Mutating a minibinder against a putative oxidoreductase

The target was a putative oxidoreductase from Enterobacteriaceae.

Target sequence: MTVTHALLPTLIRHWPPGRVLSNIGSIAGQWPYPGSHVYGASKAFVKQFSYNLRCDLLGTGVRVTDLAPGIAETEFTLVRTKGDQAASDKLYRGTTPLSAHDIAEQMFYIATLPAHMNINRVEVMPVRQAWQPFAIDRD

Starting binder sequence: QTRPLRLFLRLRPRVVDLIRDFLDGRIRDRNGLRVRIRVRDGDDEVTVTVTIIVIDDVIIIIISFN

In silico complex, binder last:
Amino acid sequence: MTVTHALLPTLIRHWPPGRVLSNIGSIAGQWPYPGSHVYGASKAFVKQFSYNLRCDLLGTGVRVTDLAPGIAETEFTLVRTKGDQAASDKLYRGTTPLSAHDIAEQMFYIATLPAHMNINRVEVMPVRQAWQPFAIDRD
Amino acid sequence: QTRPLRLFLRLRPRVVDLIRDFLDGRIRDRNGLRVRIRVRDGDDEVTVTVTIIVIDDVIIIIISFN
Repeated sequence: MTVTHALLPTLIRHWPPGRVLSNIGSIAGQWPYPGSHVYGASKAFVKQFSYNLRCDLLGTGVRVTDLAPGIAETEFTLVRTKGDQAASDKLYRGTTPLSAHDIAEQMFYIATLPAHMNINRVEVMPVRQAWQPFAIDRD
Repeated sequence: QTRPLRLFLRLRPRVVDLIRDFLDGRIRDRNGLRVRIRVRDGDDEVTVTVTIIVIDDVIIIIISFN
């Protein structure tokens, strides 16, 4: 955490009412999976940060949402292909991941809710993505 | 109100395209960006300001309506 993060609620307090903040989270901030250690922790921070920011901004009319996508093809939420089209095709073969457009549409929808309504967190996943049972190491 | 609906429909693609382009990496400003979008319909006018703030790994997108 930097000093900038500590001062952000104060800075937002001086902005006009009716503002909506959508923080980019992830399902990894709630649902663990192998390899997600630092990434999942950073997205769990975004989730809790969004909730705490709501508390700090109470009375301002500012709304805050943690928008938490599942698998998505964006610079910020997906494994990058480094321009390798064949690797990209293999990674997404047989799936329909979320797009930047899908996420942008959700942000606009959230921003245009009635002023008294706040969606605290949105988990949005491709229809073809779901959870699996616990992995158990057995003899 | 019907007037907000017409202005909303005209604003939507511009706001969505801006956010999409940022998320796709077409707009790569490490300090963030602030874009003001204005739509008029007769005497009615709506201005939307889209502010994107990037602090470390936290991305905050602020949409403010006038």

All structures and binding outcomes described here were computed rather than measured.

1. Leu23Val/Ile55Asp altered the starting design, where Leu23 touched target Phe76, Ala100 and Ile103 and made a backbone hydrogen bond with Glu75, while Ile55 touched target Thr4 and His5. Predicted binding was essentially unchanged, so the start remained the running best. Val23 traded target Glu75 and Phe76 for Thr74, and Asp55 found no lasting partner, suggesting that the lost contacts were dispensable or offset.

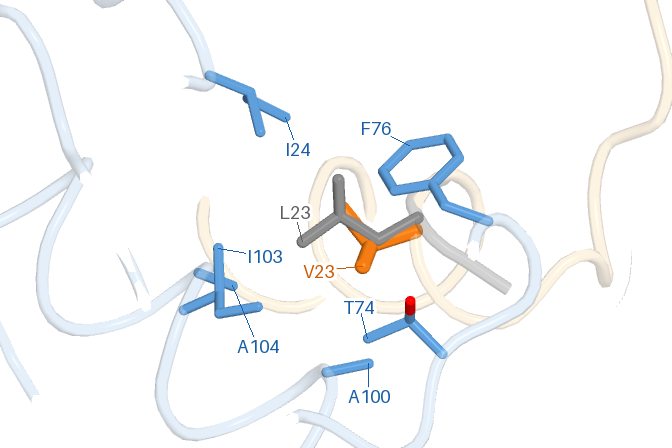
Leu23Val (old side chain gray, new orange) beside target Thr74, Phe76, Ala100 and Ile103 (blue). These views use one predicted model apiece and draw its polar contacts as dashes; the text follows the consensus of the predictions, so the two can differ.

2. Leu23Arg/Ile63Phe replaced the same leucine and a strand residue that touched target Ala111 and hydrogen-bonded to Val20. Predicted binding was greatly reduced. The binder could not be placed reliably; a charge among nonpolar neighbors or an oversized ring may have interfered.

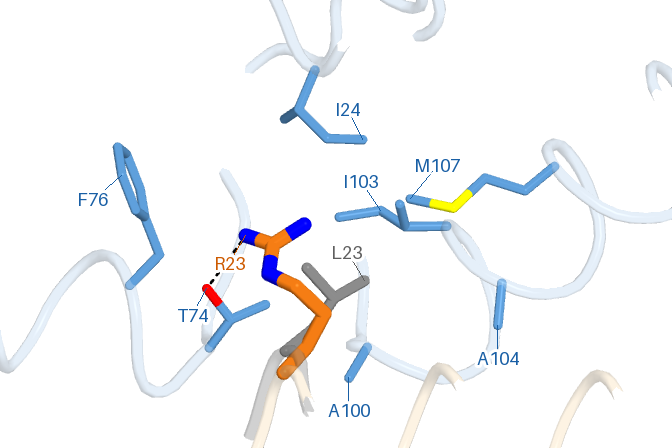
Leu23Arg beside target Phe76, Ala100 and Ile103.

3. Gly25Arg/Ile60Lys changed a loop glycine that grazed target Glu75 and an isoleucine resting on target Leu8 and Leu21. The pair was predicted to diminish binding severely. No dependable binding arrangement emerged, perhaps because lysine was costly to bury or the loop needed glycine's flexibility.

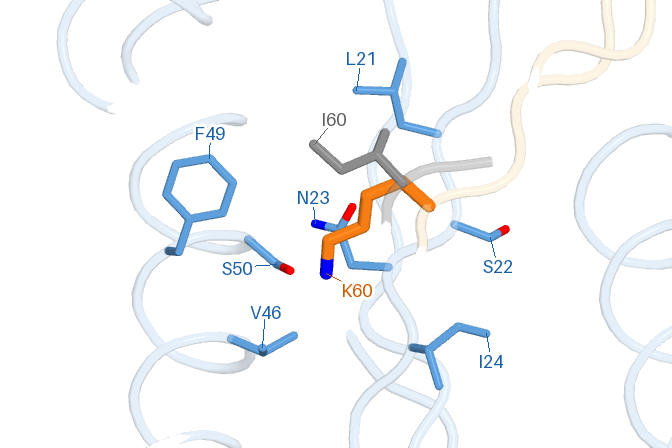
Ile60Lys, overlaid on the earlier pose, near target Leu21, Asn23 and Phe49.

4. Ile61Leu/Ile62Glu altered strand neighbors: Ile61 touched target Met107 and hydrogen-bonded to Ser22, while Ile62 touched target Trp15, Arg19 and Leu21. Predicted binding was sharply reduced. The binder's placement became uncertain, and glutamate plausibly suited this largely nonpolar patch poorly despite the nearby arginine.

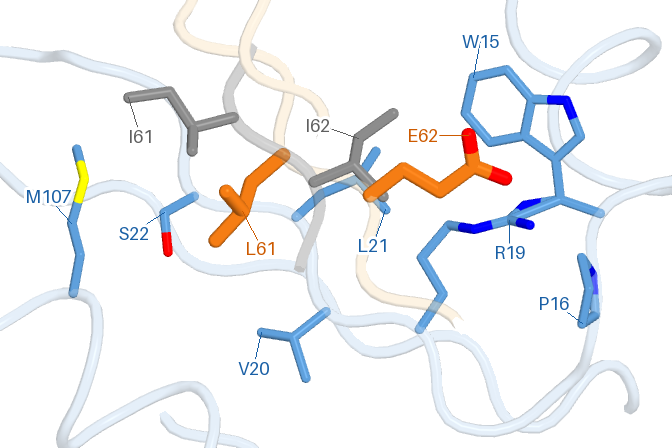
Ile61Leu/Ile62Glu, overlaid on the earlier pose, near target Trp15, Arg19, Leu21 and Met107.

5. Phe8Pro/Ile59Glu removed a ring lying against target Phe108 and Thr112 and an isoleucine contacting target Ile24 and Phe76. This was predicted to diminish binding. The binder shifted, losing its backbone hydrogen bonds to target Ser22 and Ile24, and the new residues only grazed target Phe108 and Val46. Proline may have distorted the helix, or glutamate dislodged the strand.

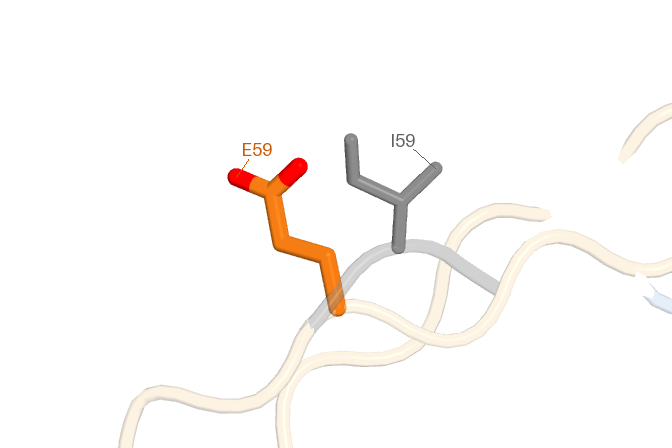
Ile59Glu, with the old binder overlaid on the new pose and no target residue near enough to draw.

6. Val58Ile enlarged a strand residue that only brushed target His5, Phe45 and Val46. Predicted binding was improved, and this design became the running best. Ile58 settled against target Phe45 and Val46, its extra carbon probably filling a nonpolar gap. Elsewhere, binder Phe65 gained a backbone hydrogen bond with target Gly18, while some contacts with target His5 and Trp15 disappeared.

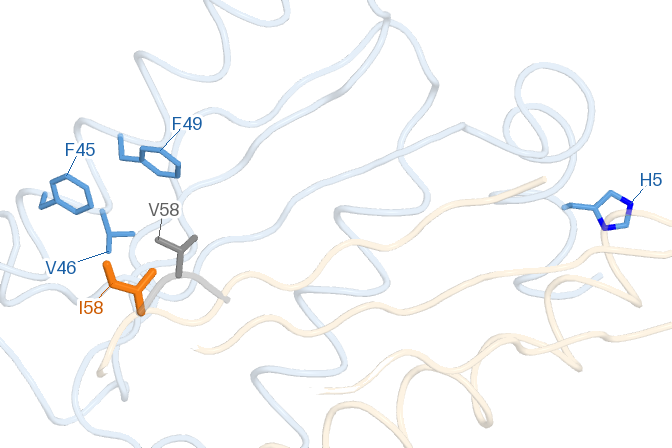
Val58Ile beside target His5, Phe45, Val46 and Phe49.

7. Val46Leu/Ile61Leu/Phe65Met changed a valine without steady target contact, the isoleucine on target Met107, and the phenylalanine contacting target Gly18 and Ala111. Predicted binding was reduced. Leu61 kept its predecessor's contacts, but Met65 merely grazed target Pro17, making loss of the ring a plausible, though unisolated, cause.

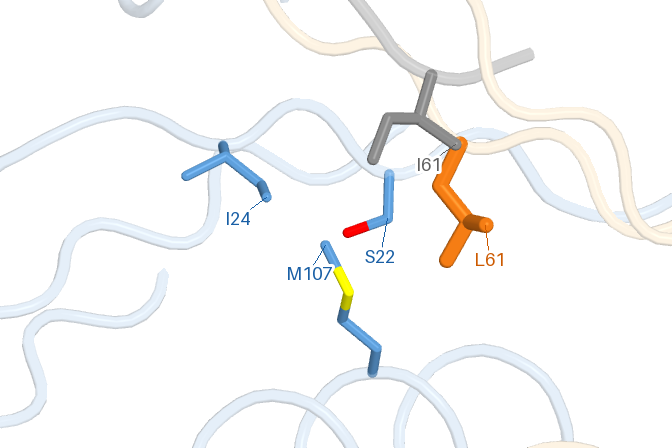
Ile61Leu beside target Ser22, Ile24 and Met107.

8. Val16Phe/Ile63Tyr/Ser64Asp replaced a valine against target Ala104, Glu105 and Phe108, the isoleucine on target Ala111, and a serine skimming target Gly18 and Arg19. Together they were predicted to diminish binding greatly. Phe16 exchanged target Phe108 for His101, Tyr63 added packing against target Val20, and Asp64 formed a salt bridge with target Arg19. Either ring may have been too bulky beside the target's alanines.

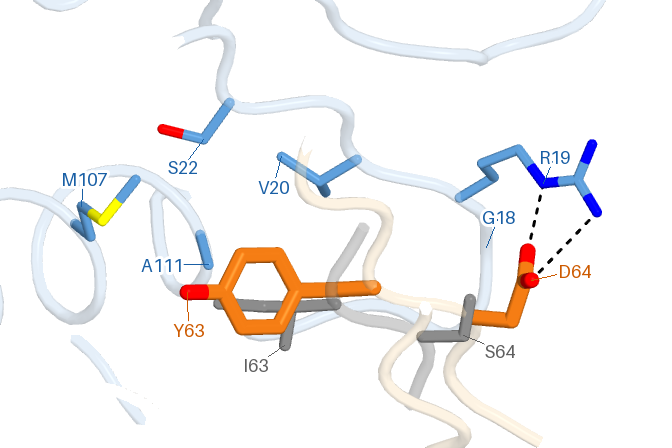
Ile63Tyr/Ser64Asp beside target Arg19, Val20 and Ala111.

9. Arg12Leu/Arg30Gln removed two arginines: the first formed a salt bridge with target Glu105 and touched Phe108, while the second had no stable target partner. Predicted binding was reduced. Leu12 still touched target Phe108 but could not pair with Glu105, suggesting that the charge mattered. Binder Phe22 also lost contact with target Phe76.

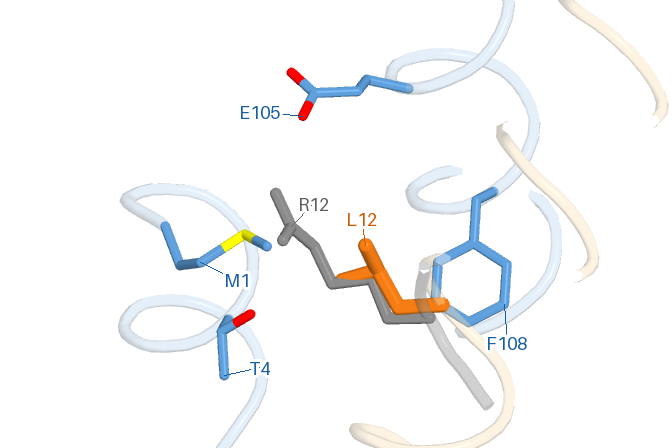
Arg12Leu beside target Glu105 and Phe108.

10. Arg20Tyr replaced a helix residue lying against target Ala100 and His101. The mutation was predicted to diminish binding substantially. Tyr20 retained both neighbors, and binder Val16 also reached target His101, so the contacts did not explain the loss.

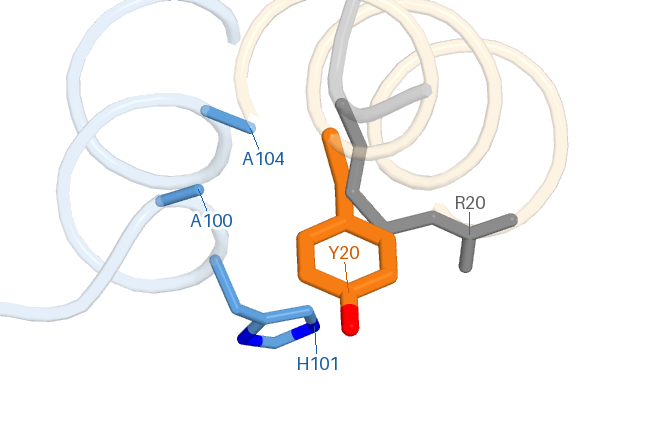
Arg20Tyr beside target Ala100, His101 and Ala104.

11. Val15Gly removed a helix side chain that leaned on target Phe108. Predicted binding was greatly reduced, and the modelled complex became unreliable. Glycine offers no side chain for packing and tends to destabilize helices, so both effects may have contributed.

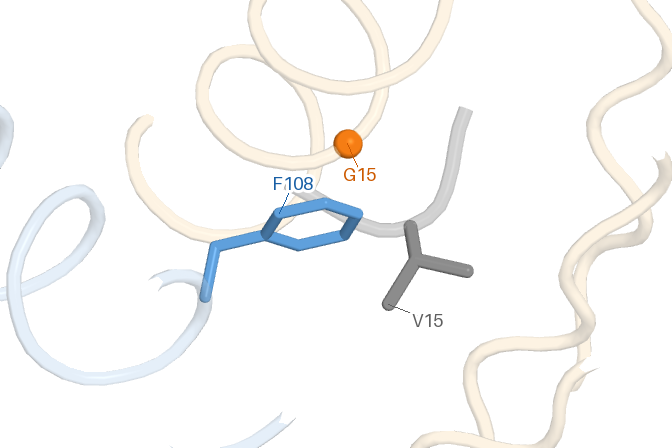
Val15Gly beside target Phe108.

12. Phe8Met/Arg12His/Phe65Met replaced the ring on target Phe108 and Thr112, the arginine paired with target Glu105, and the ring on target Ala111. The combination was predicted to diminish binding severely. No trustworthy placement resulted, possibly because several anchors were weakened at once.

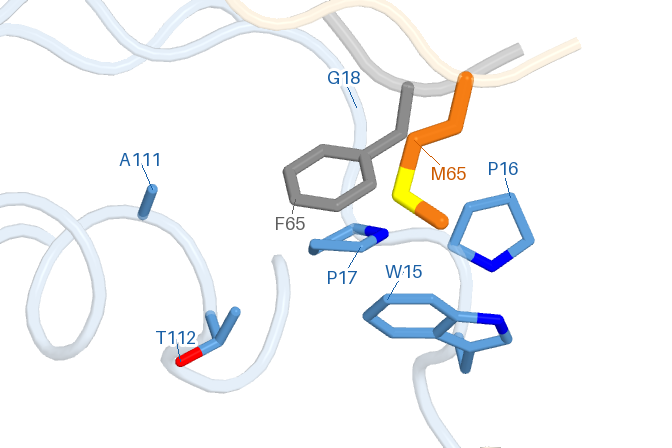
Phe65Met, overlaid on the earlier pose, near target Trp15, Pro17, Ala111 and Thr112.

13. Leu23Ser shortened the residue nestled among target Phe76, Ala100 and Ile103. Predicted binding was reduced. Ser23 kept the backbone bond to target Glu75 and gained Thr74 but lost Ile103, and binder Phe65 lost its bond to target Gly18. Since valine had retained the Ile103 contact in design 1, nonpolar character probably mattered here.

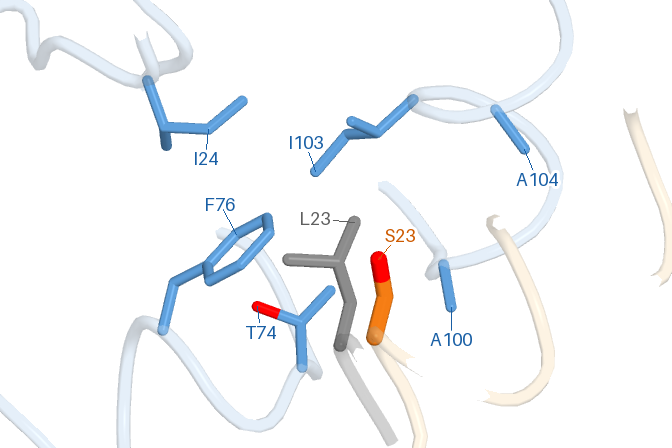
Leu23Ser beside target Thr74, Phe76, Ala100 and Ile103.

14. Arg20Leu/Asp24Glu changed the arginine on target Ala100 and His101 and an aspartate lightly touching target Glu73, Glu75 and Ala100. These mutations were predicted to diminish binding. Leu20 kept both contacts and Glu24 rested on target Ala100, leaving no clear explanation, although design 10 also suggested a preference for arginine.

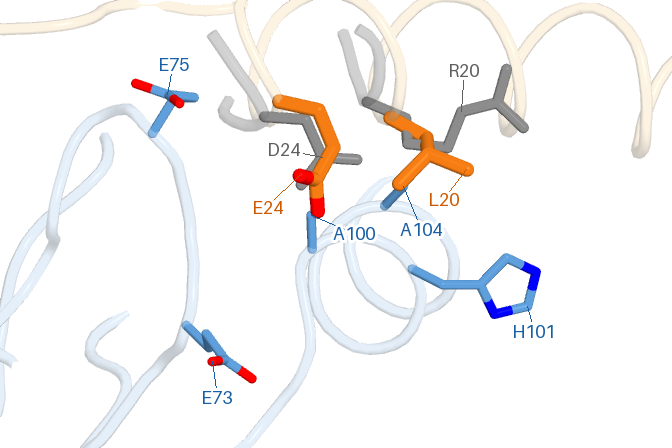
Arg20Leu/Asp24Glu beside target Glu73, Glu75, Ala100 and His101.

15. Ile59Val/Ile61Val/Ser64Asp changed the isoleucine on target Ile24 and Phe76, the isoleucine on target Met107, and the serine near target Arg19. Predicted binding was improved, making this the running best. Both valines preserved the packing and backbone bonds, Asp64 formed a salt bridge with target Arg19, and binder Ile60 reached target Asn23. The charge pair may have helped, but it was never isolated and had not rescued design 8.

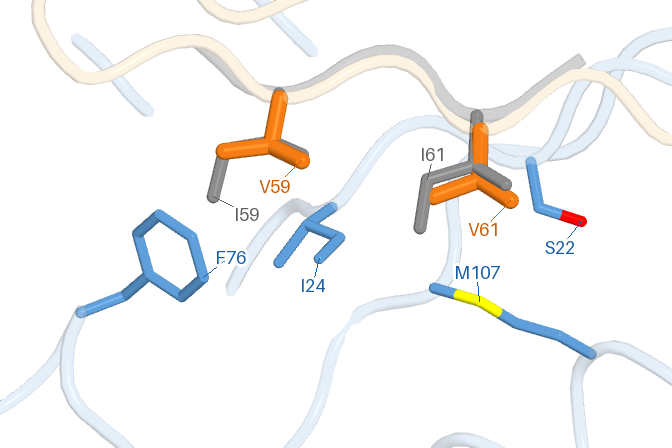
Ile59Val/Ile61Val beside target Ser22, Ile24, Phe76 and Met107.

16. Pro13Arg/Ile63Leu replaced a helix proline lacking steady target contact and the isoleucine contacting target Val20 and Ala111. The pair was predicted to boost binding and was carried forward. Leu63 kept the same partners and Arg13 gained none, so the contacts offered no explanation. Removing proline may have steadied the helix, or leucine may have fitted more comfortably.

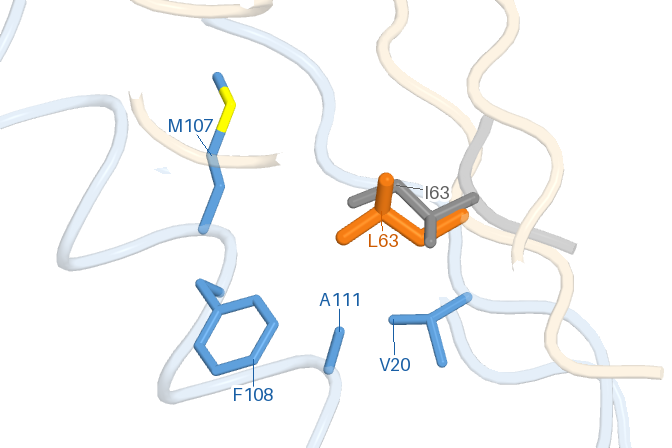
Ile63Leu beside target Val20, Met107, Phe108 and Ala111.

17. Asp44Glu/Val61His changed an aspartate with no lasting target contact and the valine on target Met107. Predicted binding was greatly reduced. His61 kept those strand contacts and also pressed against target Ser22, Glu44 remained unengaged, and binder Phe65 lost its bond to target Gly18. The polar ring probably fitted poorly where compact nonpolar side chains had sat.

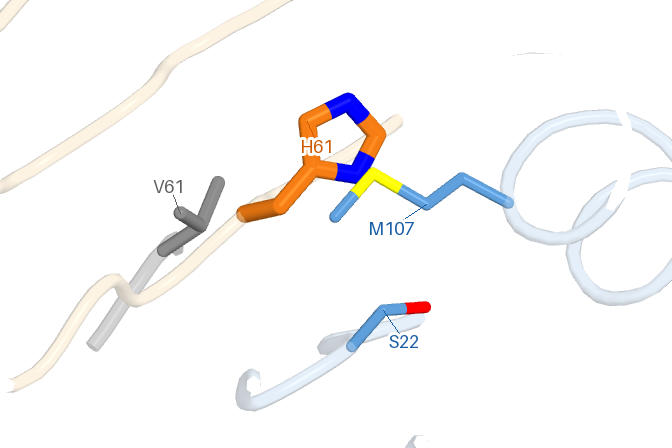
Val61His beside target Ser22 and Met107.

Design 16 was the overall best. It carried Pro13Arg/Val58Ile/Ile59Val/Ile61Val/Ile63Leu/Ser64Asp, its interface was modelled with confidence, and its predicted binding was greatly improved over the start.

Final binder sequence: QTRPLRLFLRLRRRVVDLIRDFLDGRIRDRNGLRVRIRVRDGDDEVTVTVTIIVIDDIVIVILDFN

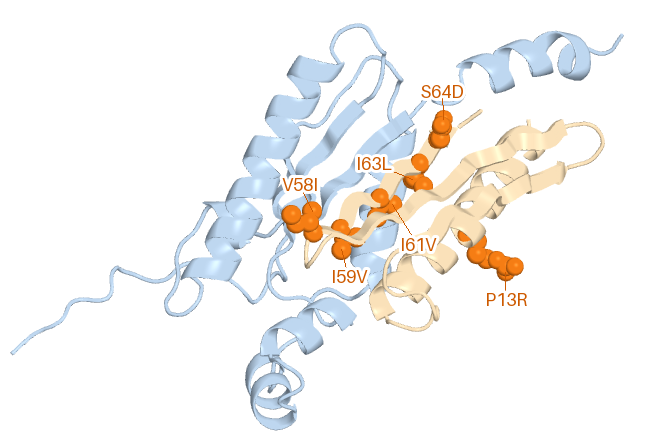
The final complex, with the target pale blue, the binder pale orange and the mutated side chains as orange spheres.

The predictions favored a binder that gripped this target with a strand and a helix. Binder positions 59, 61, 63 and 65 made backbone hydrogen bonds to target Ile24, Ser22, Val20 and Gly18, respectively. The preferred side chains were nonpolar: valine at 59 and 61, leucine at 63 and phenylalanine at 65, with isoleucines at 60 and 62 covering target Leu21. Binder Ile58, against target Phe45 and Val46, was the only gain traced to a single mutation, while Asp64 complemented target Arg19.

Along the binder's helix, the predictions favored nonpolar Phe8, Val15 and Val16 around target Phe108, Arg12 opposite target Glu105, Arg20 beside target His101, and leucine or valine at 23 against target Ile103. They disfavored designs that put charges at binder positions 23, 59, 60 or 62, rings at 16, 20, 61 or 63, methionine at 65, or proline or glycine on the helix's contact face, although many of those mutations were tried only in combination.